# Editing a minibinder against a fungal hemerythrin-like protein

The site on this fungal hemerythrin-like domain-containing protein poses a problem of mixed chemistry. Aromatic rings, methionines and aliphatic side chains lie among arginines, lysines and glutamates, so a binder has to cover greasy surface without stranding charges away from water.

Target sequence: MPTISDSVKKDHRELETFHNQIINADNDITKTRFQNQFVWELARHSIGEELLLYPEFEKHLADGKERADKDRKQHQKAKEQLAEFQSMKPTDPEFLPTVNSLMSNLHKHMQEEEADDLPALESAISSQDSEKLSESFKRTKMFVPTRSHPSAPDKPPFETAIGLMTAPIDKIGDMFRKFP

The starting design, a helical minibinder of 75 residues: SLEEYFSYFSPEGRRLFRKLVDAIIAGDLKGAAKRLEELAEYAEKHASEDERDALYSLSTAALIAFYLRRARRSQ

All structures and outcomes here come from computation, with nothing measured in the laboratory. Each mutant is built from the current lead and compared with it, and its edits carry forward only if it comes out ahead. Residues belong to the binder unless marked as the target's.

## S1->Y + Y67->A

S1->Y + Y67->A is a large predicted loss, and the model cannot place the mutant reliably. In the lead, S1 only grazes the target, while Y67 on helix 4 lies against target A43, S46, I47 and K79 and hydrogen-bonds to target E50. Removing that ring is the likelier cause.

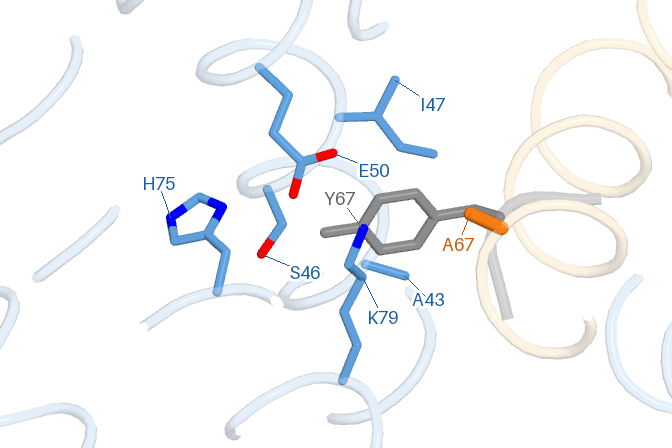
Y67->A beside target A43, I47, E50 and K79, with the old side chain gray, the new one orange and target residues blue. Here and below, any dashes link polar atoms that lie close in one sampled model; the discussion ignores those that don't recur across predictions.

## Y5->H + R18->L + D53->A + L58->I

Y5->H + R18->L + D53->A + L58->I comes out behind in the prediction. H5 loses the tyrosine's hydrogen bond to the backbone of target P157, and I58 loses touch with target L164. L18 trades hydrogen bonds to the target's C-terminal backbone for contact with target F176 and R177, which apparently does not compensate.

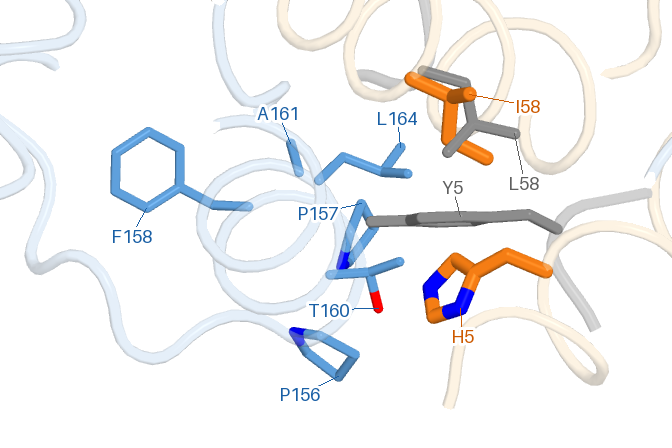
Y5->H and L58->I near target P157, T160 and L164.

## E49->Y + D53->L + S59->M + A71->E

With E49->Y + D53->L + S59->M + A71->E, the design is far less likely to bind, by the model, and no dependable complex emerges. Of these helix 4 positions, only A71 has a firm contact in the lead, with target K79. The old contacts do little to explain the result.

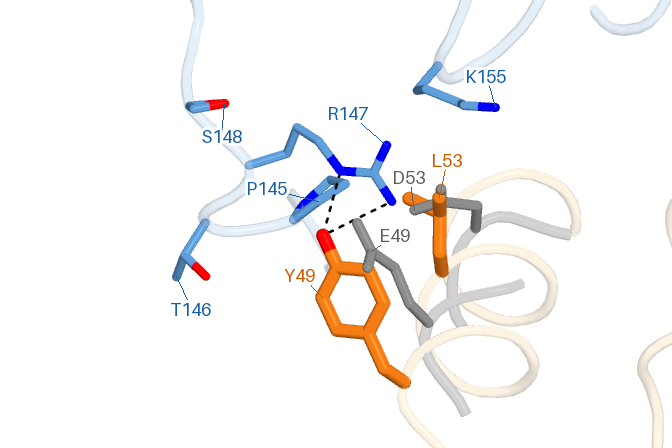
D53->L and E49->Y near target T146, R147 and K155.

## F17->I + L29->F + A61->L + L68->I

F17->I + L29->F + A61->L + L68->I falls far behind in the prediction, leaving the binding mode uncertain. In the lead, A61 nestles among target W40, A161, L164 and M165, where leucine may not fit. The other edits alter residues touching target F176, L51 and L82, so the cause may be shared.

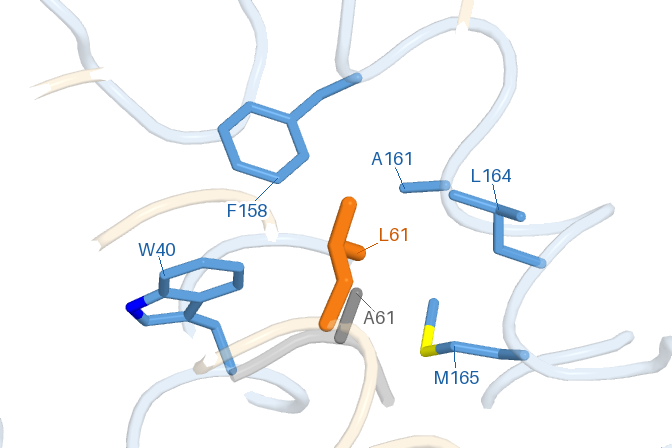
A61->L among target W40, A161, L164 and M165.

## L29->K + D53->E + S57->F

L29->K + D53->E + S57->F gives a predicted gain and becomes the current lead. Where serine hardly reaches the target, F57 on helix 4 meets target W40, P157, T160 and A161, and covering this largely nonpolar patch plausibly helps. K29 keeps the contact with target L51, though near the like charge of target R72. E53 finds no lasting partner.

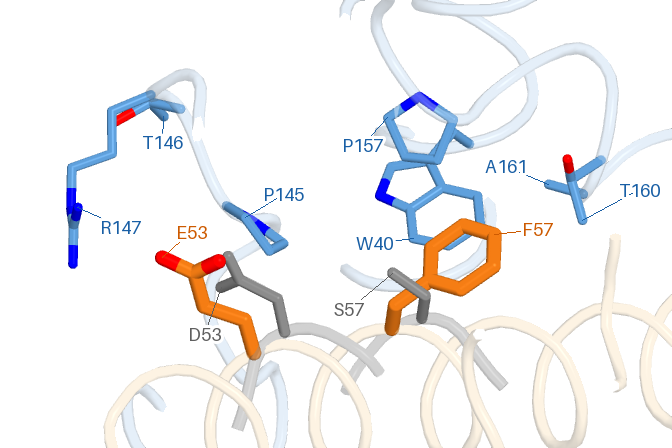
S57->F and D53->E with target W40, R147, P157 and A161.

## Y67->Q + L68->V

The prediction puts Y67->Q + L68->V far behind, with no trustworthy placement. Glutamine can hydrogen-bond but lacks the broad face that tyrosine lays against target A43 and I47. Valine has less reach than leucine toward target L82 and A83. Both edits probably thin the packing along helix 4.

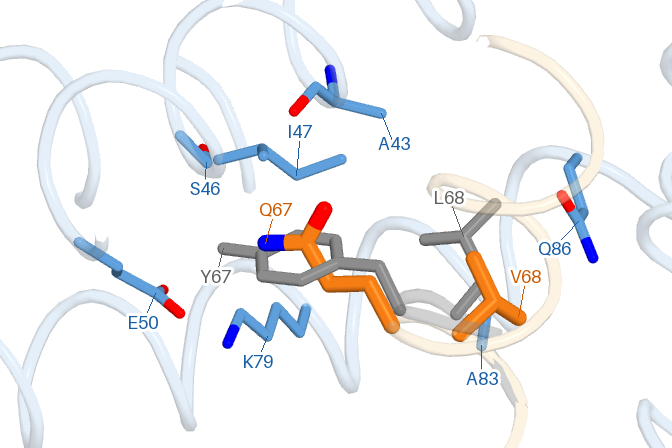
Y67->Q and L68->V facing target I47, E50, K79 and A83.

## T60->N + Y67->W

T60->N + Y67->W comes out ahead in the prediction, and both edits carry forward. W67 retains the tyrosine's contacts, including the hydrogen bond to target E50, and its larger ring also reaches target L82. N60 stays against target W40 and R44 while adding a hydrogen bond to the backbone of target K141. Either change could account for the gain.

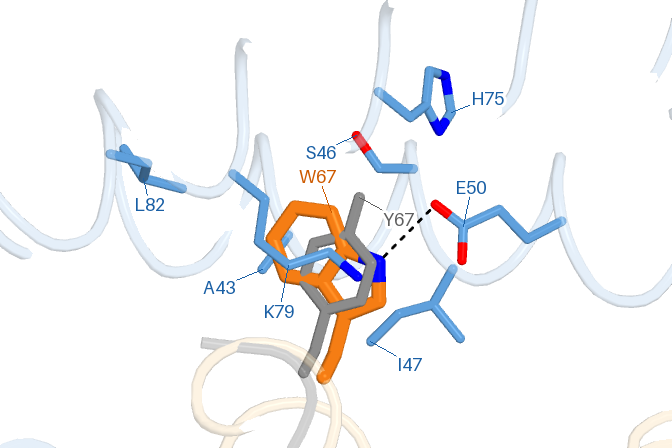
Y67->W among target A43, I47, E50, K79 and L82.

## F9->L + A40->W + E53->V + R69->N

F9->L + A40->W + E53->V + R69->N brings a large predicted loss. In the current lead, R69 hydrogen-bonds to the backbone of target L164, M165 and A167, and the shorter asparagine keeps only the bond to target M165. V53 gives up a salt bridge that E53 now makes with target R147. These losses may outweigh the new tryptophan's contact with target R139 and T140.

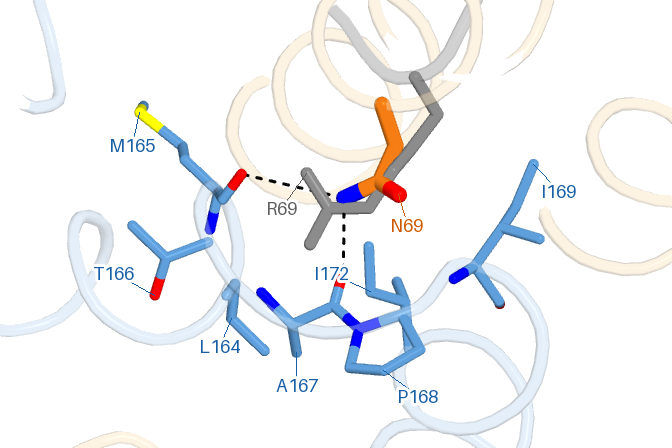
R69->N beside target L164, M165, A167 and I169.

## F17->R + I64->V + L68->A + R69->V

By the model, F17->R + I64->V + L68->A + R69->V is much less likely to bind. R17 exchanges ring packing against target F176 for a hydrogen bond to the backbone of target P180. On helix 4, V64 no longer reaches target R44, A68 loses its contacts, and V69 cannot make the arginine's hydrogen bonds. The smaller side chains seem to leave the interface underfilled.

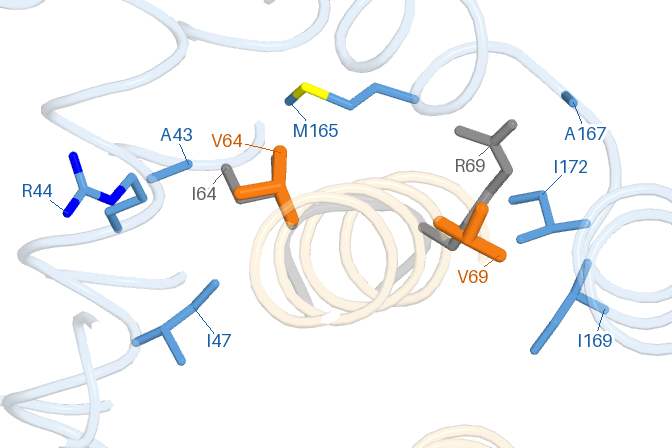
I64->V and R69->V with target A43, R44, M165 and I169.

## E41->Y + I64->Y

E41->Y + I64->Y lands far behind in the prediction. Y41 only brushes target R139. Y64 gains a hydrogen bond to target Q86 but abandons the isoleucine's contacts with target W40 and R44, suggesting that shape matters more than added bulk here.

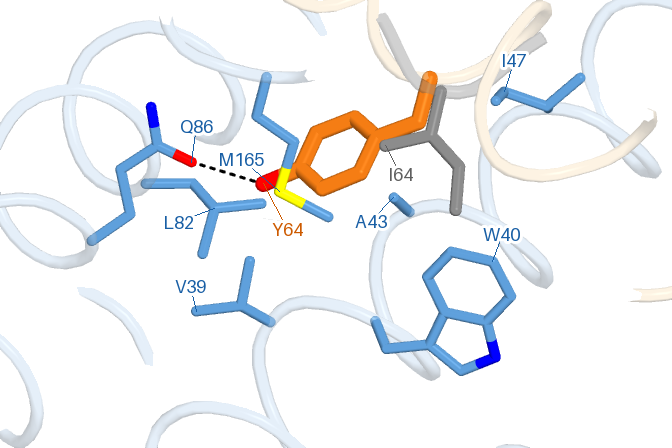
I64->Y among target V39, W40, Q86 and M165.

## V21->A + W67->Y

V21->A + W67->Y is a predicted loss. A21 on helix 2 still touches target F176, and Y67 still hydrogen-bonds to target E50, but the smaller ring falls short of target L82. This fits a preference for tryptophan, although trimming V21 may also contribute.

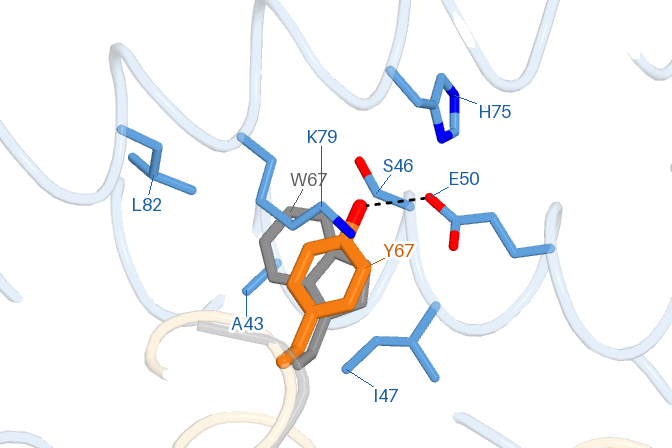
W67->Y beside target I47, E50 and L82.

## F6->V + W67->D + R69->W + S74->K

F6->V + W67->D + R69->W + S74->K makes binding less likely, by the model. V6 loses contact with target F176, W69 lacks the arginine's bonds to the target backbone, and K74 drops hydrogen bonds to target Q76 and E80. D67 sits near the like charge of target E50 but forms a salt bridge with target K79. That pairing may be why the loss is milder than in the mutants with alanine or glutamine here.

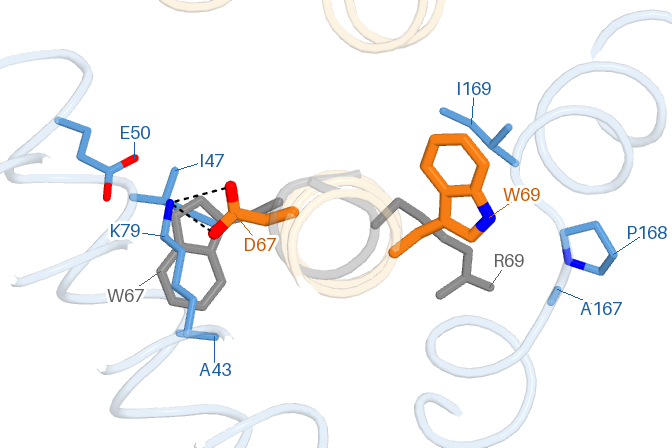
W67->D and R69->W with target E50, K79 and I169.

## Y5->L + F6->L + R52->F + Y56->F

Y5->L + F6->L + R52->F + Y56->F moves ahead in the prediction and takes over as the current lead. Unlike the arginine, F52 rests steadily against target V144 and R147. F56 keeps target M142 and trades target F143 for W40 and R44. On helix 1, L5 meets target T160 and L6 preserves contact with target F176 and F179. Wider nonpolar coverage is a reasonable explanation for the joint gain.

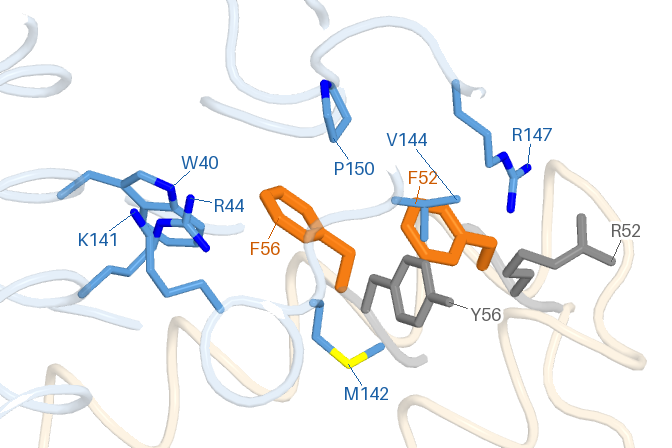
Y56->F and R52->F near target W40, R44, M142, V144 and R147.

## F17->H + S48->E + E49->A + N60->L

For F17->H + S48->E + E49->A + N60->L, the predicted loss is large and the model settles on no convincing complex. N60 hydrogen-bonds to target R44 in the current lead, which leucine's side chain cannot do, and histidine offers target F176 a more polar partner. S48 and E49 merely skim target R147, so their edits seem less likely causes.

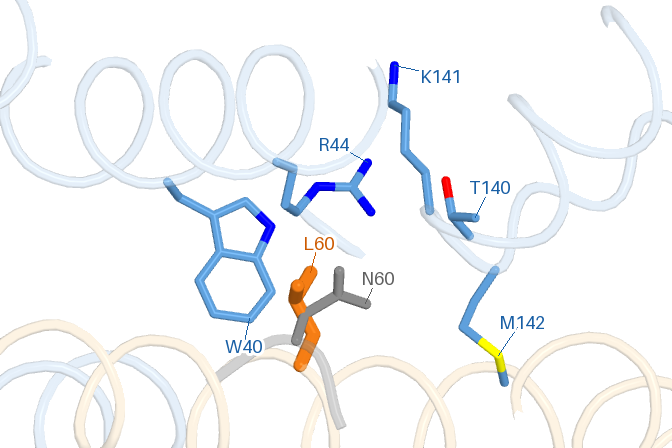
N60->L overlaid on the lead's pose, beside target W40, R44 and K141.

## R14->A + E53->D + N60->E

R14->A + E53->D + N60->E trails far behind in the prediction, without a reliable docked structure. Alanine removes the helix 2 side chain that hydrogen-bonds to the backbone of target F179 and P180. E60 could in principle pair with target R44, but burying its charge beside target W40 may be costly.

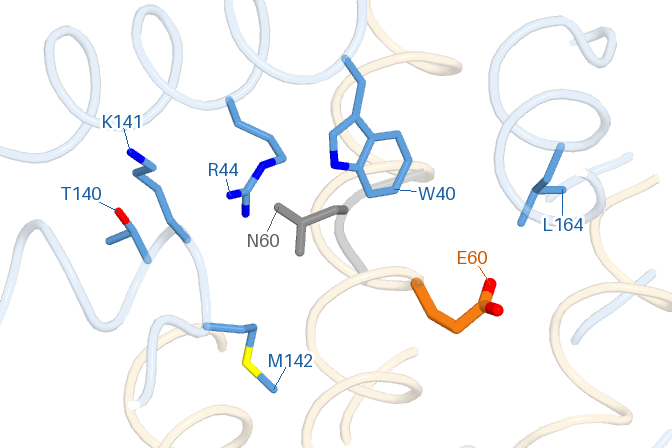
N60->E overlaid on the lead's pose, near target W40, R44 and M142.

## A40->Q + N60->Q

A40->Q + N60->Q is far less likely to bind, by the model. Q40 adds a hydrogen bond to the backbone of target R139, and Q60 bonds to both target R44 and the backbone of target T140. However, E37 on helix 3 loses contacts with target S136 and R139. The longer side chains may make their bonds at the expense of the surrounding fit.

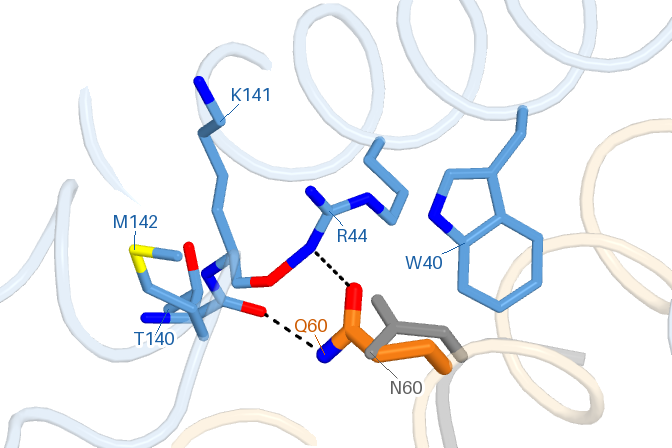
N60->Q among target W40, R44, T140 and K141.

## K29->L + N60->T

K29->L + N60->T, which restores two starting residues, is a large predicted loss. L29 still meets target L51, and T60 still lies against target W40 and R44, but the hydrogen bond to that arginine disappears. Bonds from R18 to target F176 and from E37 to target S136 go too. The result is consistent with a preference for N60, though it does not isolate that position.

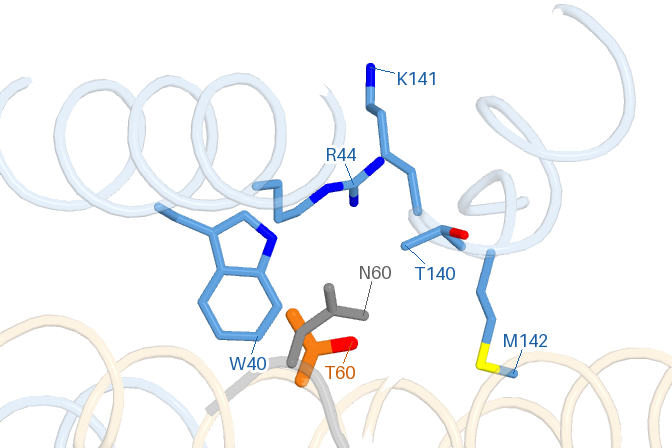
N60->T beside target W40, R44 and K141.

## The final design

The best design carries Y5->L + F6->L + L29->K + R52->F + D53->E + Y56->F + S57->F + T60->N + Y67->W. It comes out far ahead of the start in the prediction, with a confidently modelled interface.

Final sequence: SLEELLSYFSPEGRRLFRKLVDAIIAGDKKGAAKRLEELAEYAEKHASEDEFEALFFLSNAALIAFWLRRARRSQ

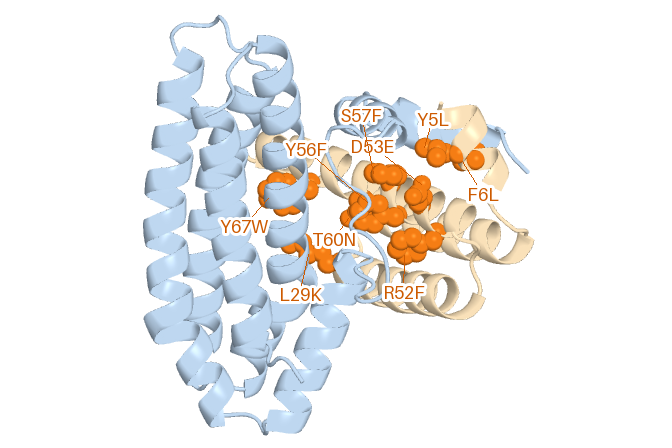
The final complex, with the target pale blue, the binder pale orange and side chains that differ from the start as orange spheres.

## What this target wants from a binder

The predictions favor an interface carried by helix 4, although preferences at single positions are inferred from grouped edits. Phenylalanines at 52, 56 and 57 cover the surface around target V144, W40 and P157, followed by a small A61 and an aliphatic I64. W67 combines broad packing with a hydrogen bond to target E50, L68 adds nonpolar bulk, and the long R69 reaches the target backbone. At position 60, a short, neutral amide appears to suit target W40 and R44 best.

Around this core, the favored design sets nonpolar L6, F17 and V21 against target F176, R14 and R18 against the target's C-terminal backbone, and acidic E37 and E44 against target R139. The predictions argue against enlarging A61, shrinking residues 67 to 69, making F17 polar, or replacing N60 or I64, even when a replacement offers a new hydrogen bond.